# Reading a nanobody interface, swap by swap

The surface this nanobody covers is mostly loop, with oily and charged side chains side by side, flanked by a helix and a few strands. It belongs to a RusA family crossover junction endodeoxyribonuclease.

Target sequence: MRFTIPGDPRTKKNSSQILRNRRTGKPFVAPSKAYAQYQRDCGWHLKSLFIDEPVNLKCTYYMRTRRKVDLTNLNSAICDVLVHHKVIKDDDSKIIVAMDGSRVRYDKENPRVEIEITRIED

Starting nanobody: EVQLVESGGGLVQAGGSLRLFCAASGFTVSSYIMAWLRQAPGKRREWVALISRAGGTYYADSVKDRFTISRDNAKNTVSLQMNSLKPEDTAIYFCARTGSLDYDLWGQGTQVTVSS

The two are predicted to dock like this:
């Protein structure tokens, strides 16, 4: 099963902001409006299958620029997107067993994430 | 024969309510993840709600708090209660069964039209 999410891949770390609870005044970390919009927009390209079996999650991140980025941060953001849209039930080790073949690439003209989900043990 | 049949669609005024039903035959709905999807004219089919095998319910952001998915194991049906309907909810609504890595069974759909 394969999906393509158009747009420059995003990480949660670079899209977070610090807000204050209006009732208590205490600071907390929240995603930026830009990341929240990105997460919502991803849904148009996904199937909400609620996968609860062992899978390999192969993600190829085509970055718009050659900037430094941590593959682990990209993987974390994509897993959160997949859980948010109920593509997968959860991102724990009973479901995402491996991310074999996941990598960072560069494509200025067509930045995107290519996602391939395959069953393990079949 | 394994099939899904949707019913309950129709014309309703904005702010109104409608209940859709999905009758399953040839399999038990509680053994599968069951979903509702919709397709508006000129748009891609979008996910609306799902009910897990354990009975957990989940909703797309656009319908959360307005729509309720439920399952009746005795009647082998899944239903979608739609409240506070908006013209943007106008679509053909499909019931689907989730297979291993895709939807593996679809109904023919039921039209919902919300007029202003």
């Amino acid at each position: 099963m394969r999906f393509t999410i158009p747009g420059d891949p995003r990480t949660k770390k670079n899209s977070s902001q610090i807000l204050r609870n209006r009732r208590t005044g205490k600071p907390f970390v929240a995603p930026s409006k830009a990341y929240a919009q990105y997460q919502r927009d991803c849904g148009w390209h996904l199937k909400s299958l609620f996968i609860d079996e062992p899978v390999n999650l192969k993600c190829t991140y085509y970055m718009r620029t050659r900037r430094k980025v941590d593959l682990t941060n990209l993987n974390s953001a994509i897993c959160d997107v997949l859980v948010h849209h109920k593509v997968i039930k959860d991102d724990d080790s009973k479901i995402i067993v491996a991310m074999d073949g996941s990598r960072v690439r560069y494509d200025k003209e067509n930045p995107r994430v290519e996602i391939e989900i395959t069953r393990i043990e079949d | 024969e394994v099939q899904l049949v949707e019913s309950g669609g129709g014309l309703v005024q904005a702010g109104g309510s409608l209940r859709l039903f999905c009758a399953a035959s040839g399999f038990t709905v509680s053994s599968y993840i069951m979903a509702w999807l919709r397709q508006a004219p000129g748009k891609r089919r979008e996910w609306v709600a799902l009910i897990s095998r354990a009975g957990g319910t989940y909703y797309a952001d656009s319908v959360k708090d307005r729509f309720t998915i439920s399952r009746d194991n005795a009647k082998n049906t899944v239903s979608l209660q739609m409240n506070s309907l908006k013209p943007e909810d106008t679509a053909i609504y499909f019931c689907a069964r989730t297979g291993s890595l895709d939807y593996d069974l679809w109904g023919q759909g039921t039209q919902v039209t919300v007029s202003s």

Numbering runs sequentially along each chain, without an antibody scheme. Every structure and verdict here comes from computation, and none from measurement.

## 1. I33V/T98V

Problem: If the binder carries I33V/T98V, is it predicted to lose grip on the target?

Solution: No, its modelled grip tightens, and this candidate becomes the running best. In CDR1, Val33 rests against target Phe50 as isoleucine did. In CDR3, Val98 keeps threonine's contact with target Leu49 but trades a hydroxyl for a methyl, plausibly a better match for leucine. Elsewhere, binder Asp102 reaches target Met1, while framework contacts to target His45 and His84 disappear, as does binder Glu46's contact with target Trp44. Neither swap can claim the gain alone.

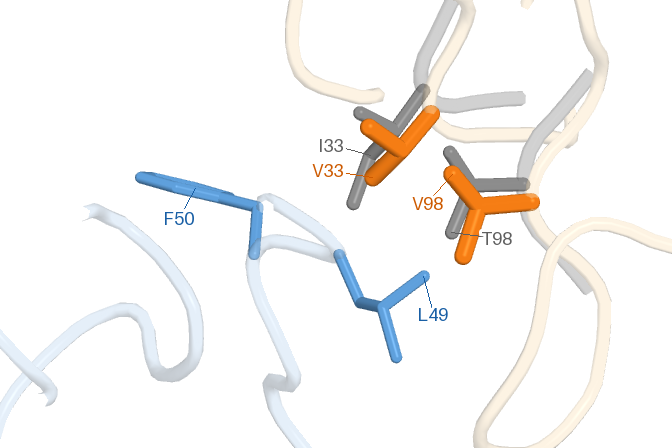
I33V/T98V beside target Leu49 and Phe50, with old side chains gray, new ones orange and target residues blue. Here and below, any dashes link polar atoms that lie close in one sampled model; the description keeps to bonds found in a majority of the models.

## 2. G99A/S100N

Problem: Does the G99A/S100N variant bind more tightly or more loosely than the running best in the model?

Solution: More tightly, so both CDR3 swaps carry forward. Binder Ser100 only grazes target Glu53 and Arg119 in the previous design, whereas the longer Asn100 hydrogen-bonds to Arg119. Binder Leu101 also gains contact with Glu53. Position 99 has no lasting target contact either way, though alanine may stiffen the loop.

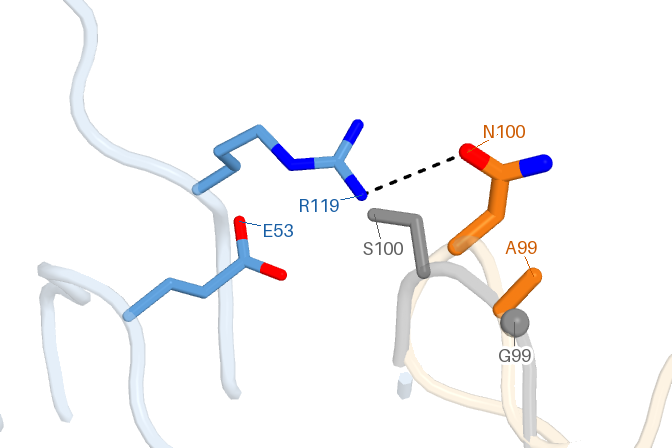
G99A/S100N with target Glu53 and Arg119.

## 3. L50I/V98I

Problem: Determine whether predicted binding rises after L50I/V98I.

Solution: No, it falls, and the running best stands. Ile50 in CDR2 still meets target Phe50, and Ile98 still meets target Leu49. Despite new hydrogen bonds from the framework, binder Val33 and Ser52 lose Phe50, and binder Tyr103 shifts contact from target Lys47 to Ser48. The altered branching and bulk may crowd these neighbors.

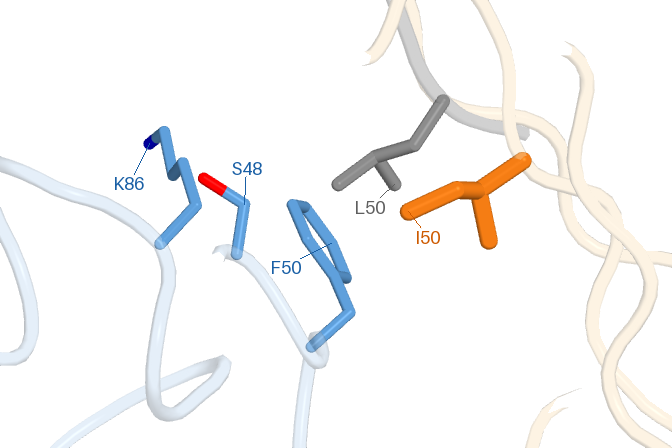
L50I near target Ser48, Phe50 and Lys86.

## 4. R53T/L101D

Problem: What happens to modelled binding with R53T/L101D?

Solution: It deteriorates sharply, leaving no reliable binding arrangement. In the running best, Arg53 of CDR2 forms a salt bridge with target Asp52, and Leu101 of CDR3 nestles against target Ile51, Glu53, Ile117 and Thr118. Threonine cannot supply the positive charge, and aspartate probably suits that partly oily, partly acidic patch poorly.

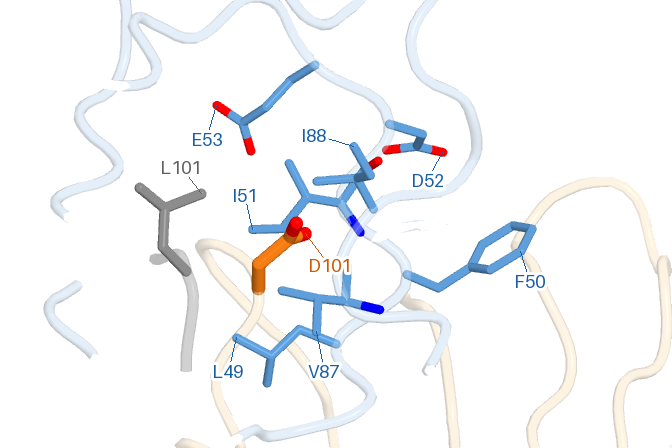
L101D laid onto the earlier pose, near target Leu49, Ile51 and Glu53.

## 5. R53T/L101R

Problem: Is R53T/L101R predicted to be a step backward?

Solution: Yes, a large one, with no dependable placement of the binder. Arginine at 101 could in principle pair with target Glu53, but it also brings charge to the target's isoleucines. With the salt bridge from binder Arg53 removed again, the two effects cannot be separated.

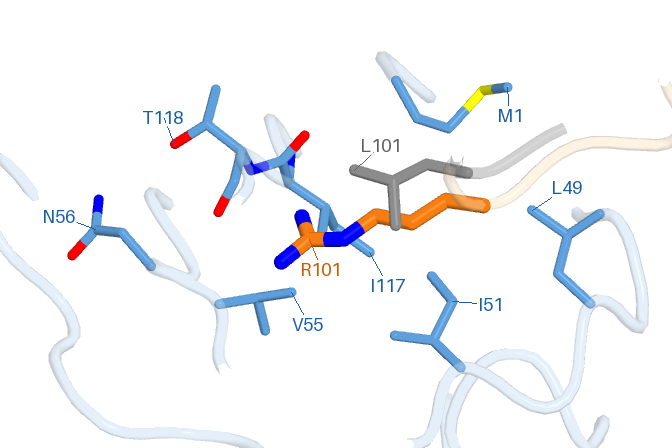
L101R overlaid on the earlier pose, near target Met1, Ile51 and Ile117.

## 6. L101A/Y103S

Problem: Does L101A/Y103S reduce predicted affinity?

Solution: Yes, greatly, and the model cannot settle on a complex. Tyr103 in CDR3 normally lies against target Lys47 and Leu49 and hydrogen-bonds to the backbone of Ser48. Shrinking it along with Leu101 likely strips away much of the loop's nonpolar contact.

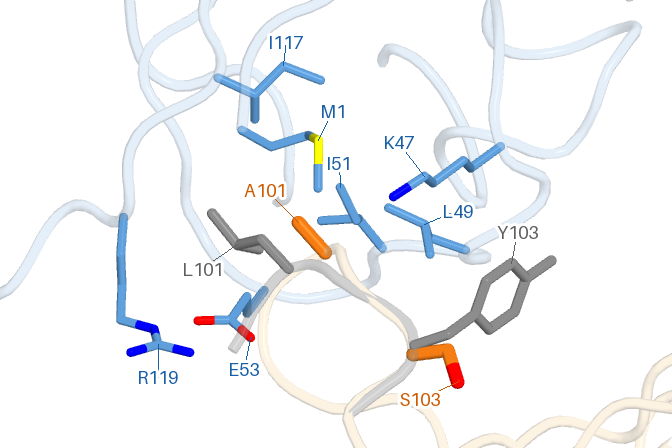
L101A/Y103S on the earlier pose, with target Lys47, Leu49, Ile51 and Ile117.

## 7. S52L/Y58F

Problem: Would S52L/Y58F loosen the computed grip?

Solution: Yes, considerably. Both CDR2 positions still touch target Phe50, and Phe58 keeps tyrosine's contact with target Lys86. However, binder Val33 loses Phe50 and binder Arg53 loses its salt bridge. The bulkier Leu52 may displace them, though the missing hydroxyl at 58 could also matter.

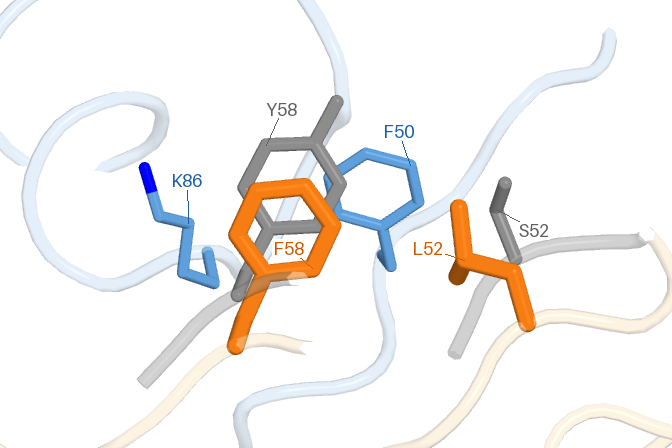
S52L/Y58F beside target Phe50 and Lys86.

## 8. R53Y/V98F

Problem: Is R53Y/V98F expected to bind more tightly or more loosely than the running best?

Solution: Far more loosely, with no trustworthy pose. Tyrosine cannot replace binder Arg53's charge opposite target Asp52, and phenylalanine may be too large for Val98's place against target Leu49.

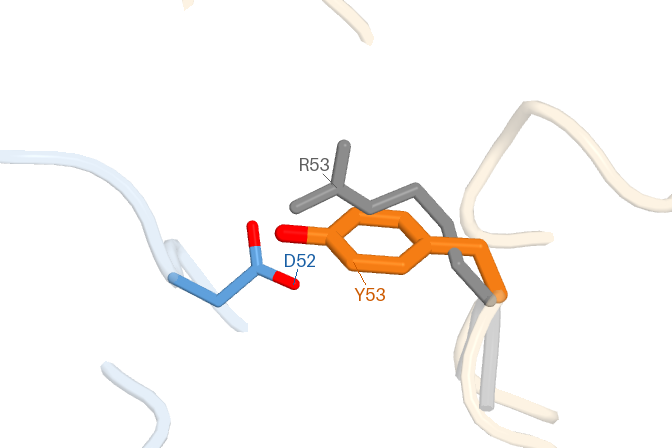
R53Y superimposed on the earlier pose, with target Asp52.

## 9. L101E/Y103F

Problem: Determine whether modelled binding rises with L101E/Y103F.

Solution: No, it falls steeply, and the binder's position becomes uncertain. Phe103 keeps the ring but drops the hydroxyl, a modest change. Glu101 is the likelier culprit, since it would put negative charge near target Ile51 and Glu53.

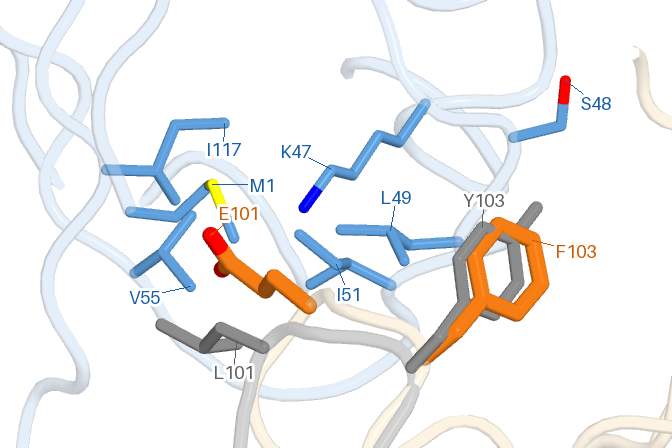
L101E/Y103F on the earlier pose, near target Lys47, Leu49, Ile51 and Ile117.

## 10. L101T/Y103L

Problem: What happens to predicted binding with L101T/Y103L?

Solution: It deteriorates badly, and no convincing complex emerges. Threonine offers the target's isoleucines less oily surface than Leu101 does. Leu103 stays hydrophobic but lacks the flat ring that lies along target Lys47 and Leu49.

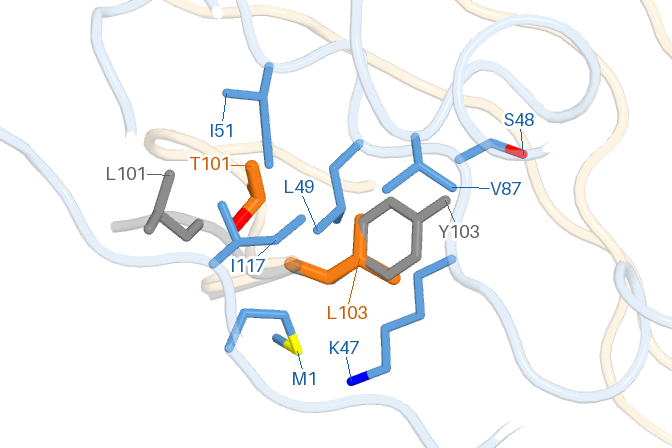
L101T/Y103L overlaid on the earlier pose, near target Lys47, Leu49 and Ile51.

## 11. L101Q/Y103L

Problem: Would L101Q/Y103L be a step backward in the model?

Solution: Yes, binding worsens greatly, again without a reliable pose. Glutamine has more reach than threonine, but its polar tip is probably a poor partner for target Ile51 and Ile117. Both candidates also carry Leu103, which could account for either result.

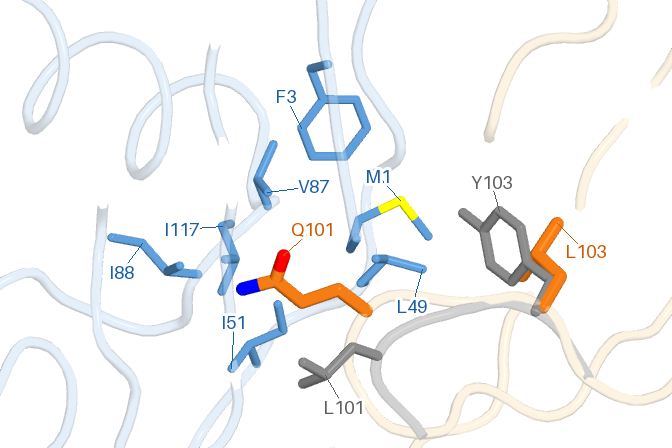
L101Q/Y103L on the earlier pose, near target Leu49, Ile51 and Ile117.

## 12. R53T/N100Y

Problem: Does R53T/N100Y reduce computed affinity?

Solution: Yes, severely, and the docking is left unresolved. The binder gives up the charge that pairs with target Asp52, while a bulky ring replaces the amide that hydrogen-bonds to target Arg119. Either could be costly.

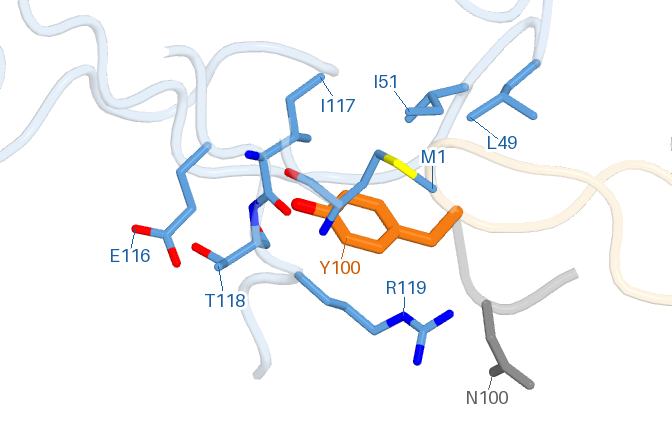
N100Y laid onto the earlier pose, near target Ile117, Thr118 and Arg119.

## 13. S52G/L101V

Problem: With S52G/L101V, is the binder predicted to lose grip?

Solution: Yes, a great deal. Without serine's side chain, Gly52 only brushes target Phe50. Val101 keeps target Ile51 and Ile117 but trades Glu53 and Thr118 for Met1 and Arg119. Staying oily seems insufficient here, although the glycine may share the blame.

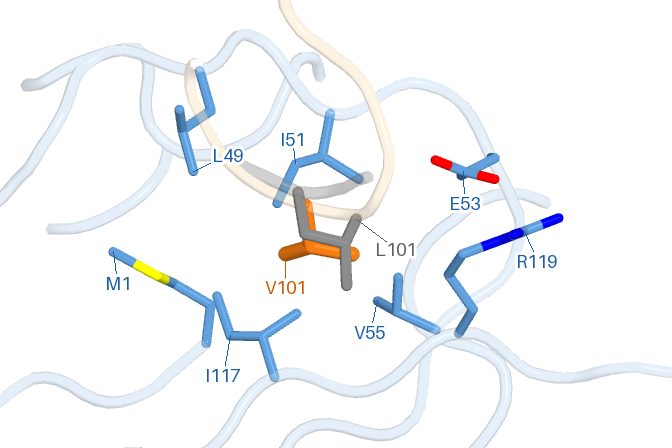
L101V among target Met1, Ile51, Glu53, Ile117 and Arg119.

## 14. V33I/N100S

Problem: Does V33I/N100S tighten or loosen predicted binding?

Solution: It loosens it greatly. Both swaps restore starting residues. Ile33 still contacts target Phe50, but Ser100 merely skims target Arg119, losing asparagine's hydrogen bond. That suggests the bond is useful, without isolating it or fully explaining so large a drop.

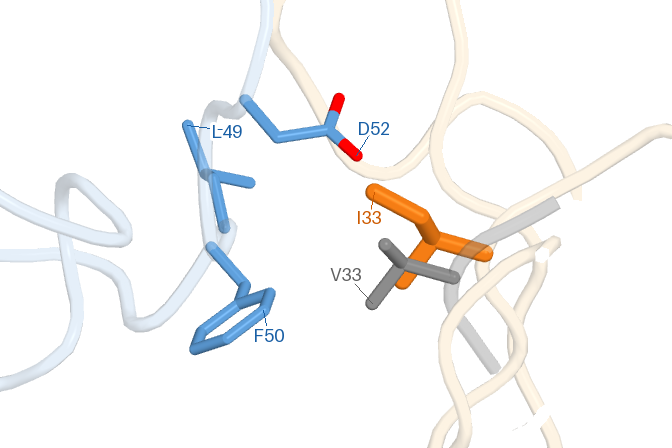
V33I near target Leu49, Phe50 and Asp52.

## 15. Y58F/Y103F

Problem: Determine whether expected binding rises after Y58F/Y103F.

Solution: No, it falls a long way, with no dependable pose. The binder loses only two hydroxyls, from rings facing target Phe50 and Lys86 in one case and Lys47 and Leu49 in the other. Tyr103's hydrogen bond to the target Ser48 backbone might depend on its hydroxyl, but the contacts do not settle this.

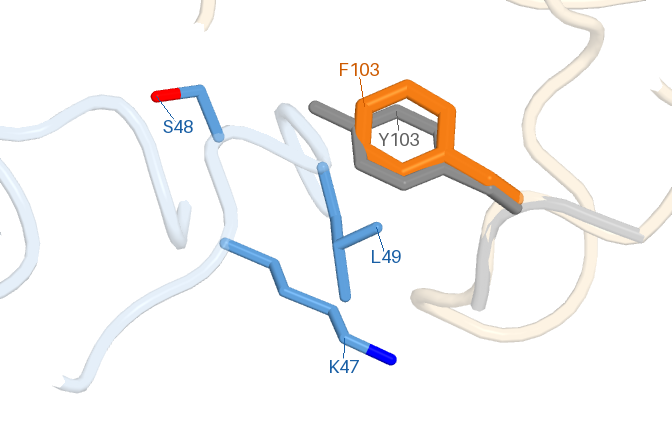
Y103F on the earlier pose, beside target Lys47, Ser48 and Leu49.

## 16. R53N/Y103R

Problem: What happens to computed binding with R53N/Y103R?

Solution: It deteriorates heavily, and the model finds no secure fit. Asn53 is short and neutral, so it cannot form a salt bridge with target Asp52. Arg103 replaces the aromatic ring with a positive charge that target Lys47 may repel.

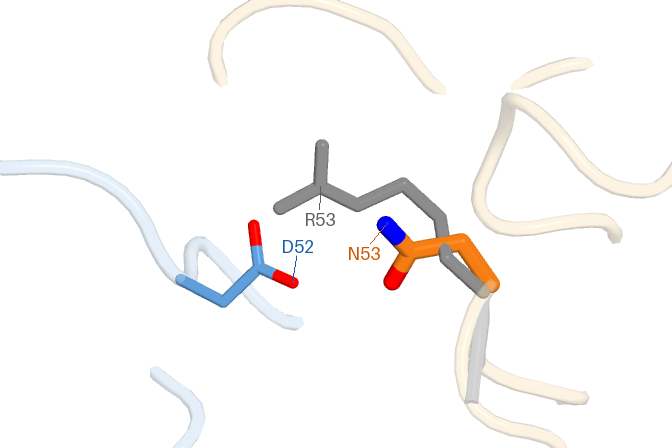
R53N overlaid on the earlier pose, with target Asp52.

## 17. L50K/S52E

Problem: Is L50K/S52E a predicted step backward?

Solution: Yes, a big one, despite new contacts from CDR2. Lys50 keeps target Phe50, adds Ser48 and Leu49, and hydrogen-bonds to the Ser48 backbone. Glu52 leaves Phe50 and forms a salt bridge with target Lys89, but sits near the like-charged target Asp52. Meanwhile, binder Val33, Val98 and Tyr103 lose target Phe50, Leu49 and Lys47, respectively. The polar gains apparently cannot repay the lost packing.

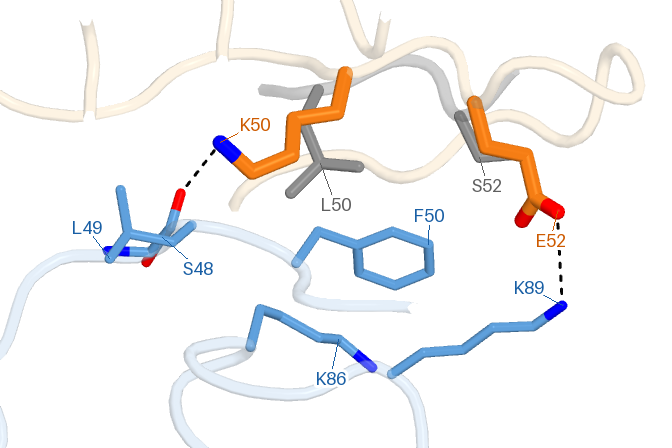
L50K/S52E with target Ser48, Leu49, Phe50 and Lys89.

## 18. D102E/Y103D

Problem: Does D102E/Y103D reduce modelled affinity?

Solution: Yes, drastically, leaving no credible pose. Asp102 in CDR3 normally touches target Met1 and forms a salt bridge with target Lys47. Glutamate keeps that charge on a longer arm, while Asp103 removes the ring against target Leu49, probably the more disruptive change.

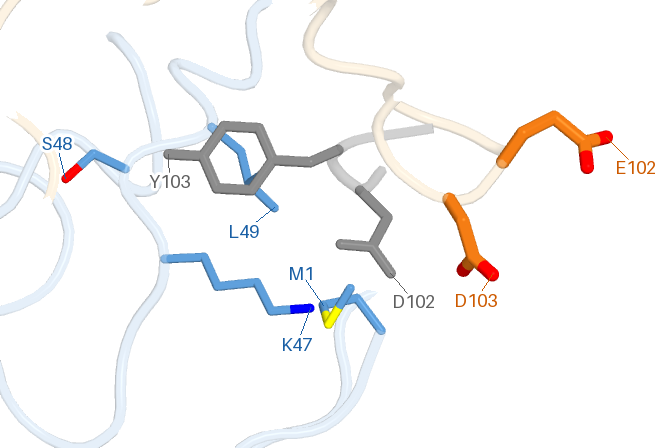
D102E/Y103D on the earlier pose, near target Met1, Lys47, Ser48 and Leu49.

## What this target wants

The best design is candidate 2, carrying I33V/T98V/G99A/S100N. It is predicted to bind far better than the start, with moderate confidence in its interface.

Final sequence: EVQLVESGGGLVQAGGSLRLFCAASGFTVSSYVMAWLRQAPGKRREWVALISRAGGTYYADSVKDRFTISRDNAKNTVSLQMNSLKPEDTAIYFCARVANLDYDLWGQGTQVTVSS

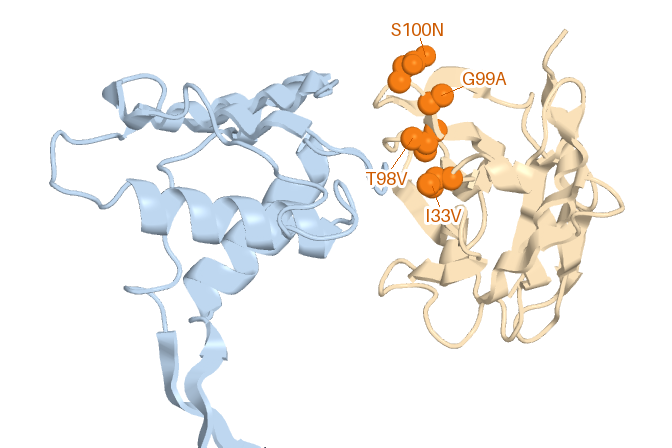
The final complex, with the target pale blue, the binder pale orange and side chains that differ from the start as orange spheres.

The predictions favor a snug cover for target Leu49 and Phe50. Binder Val98 meets the leucine, while Val33, Leu50, the small Ser52 and Tyr58 surround the phenylalanine. They also favor leucine at binder position 101, against target Ile51 and Ile117, and tyrosine at 103, along target Lys47 to Leu49.

Around that oily center, the favored design has matched polar partners: binder Arg53 for target Asp52, binder Asp102 for target Lys47, and binder Asn100 for target Arg119. Framework residues Arg44 and Trp47 rest against target Trp44 and Ser48.

The predictions argue against removing the binder's charge at 53, making 101 smaller or polar, replacing either interface tyrosine, or adding bulk or charge at 50, 52 and 98. Because every swap comes with a partner, these preferences are inferred from pairs.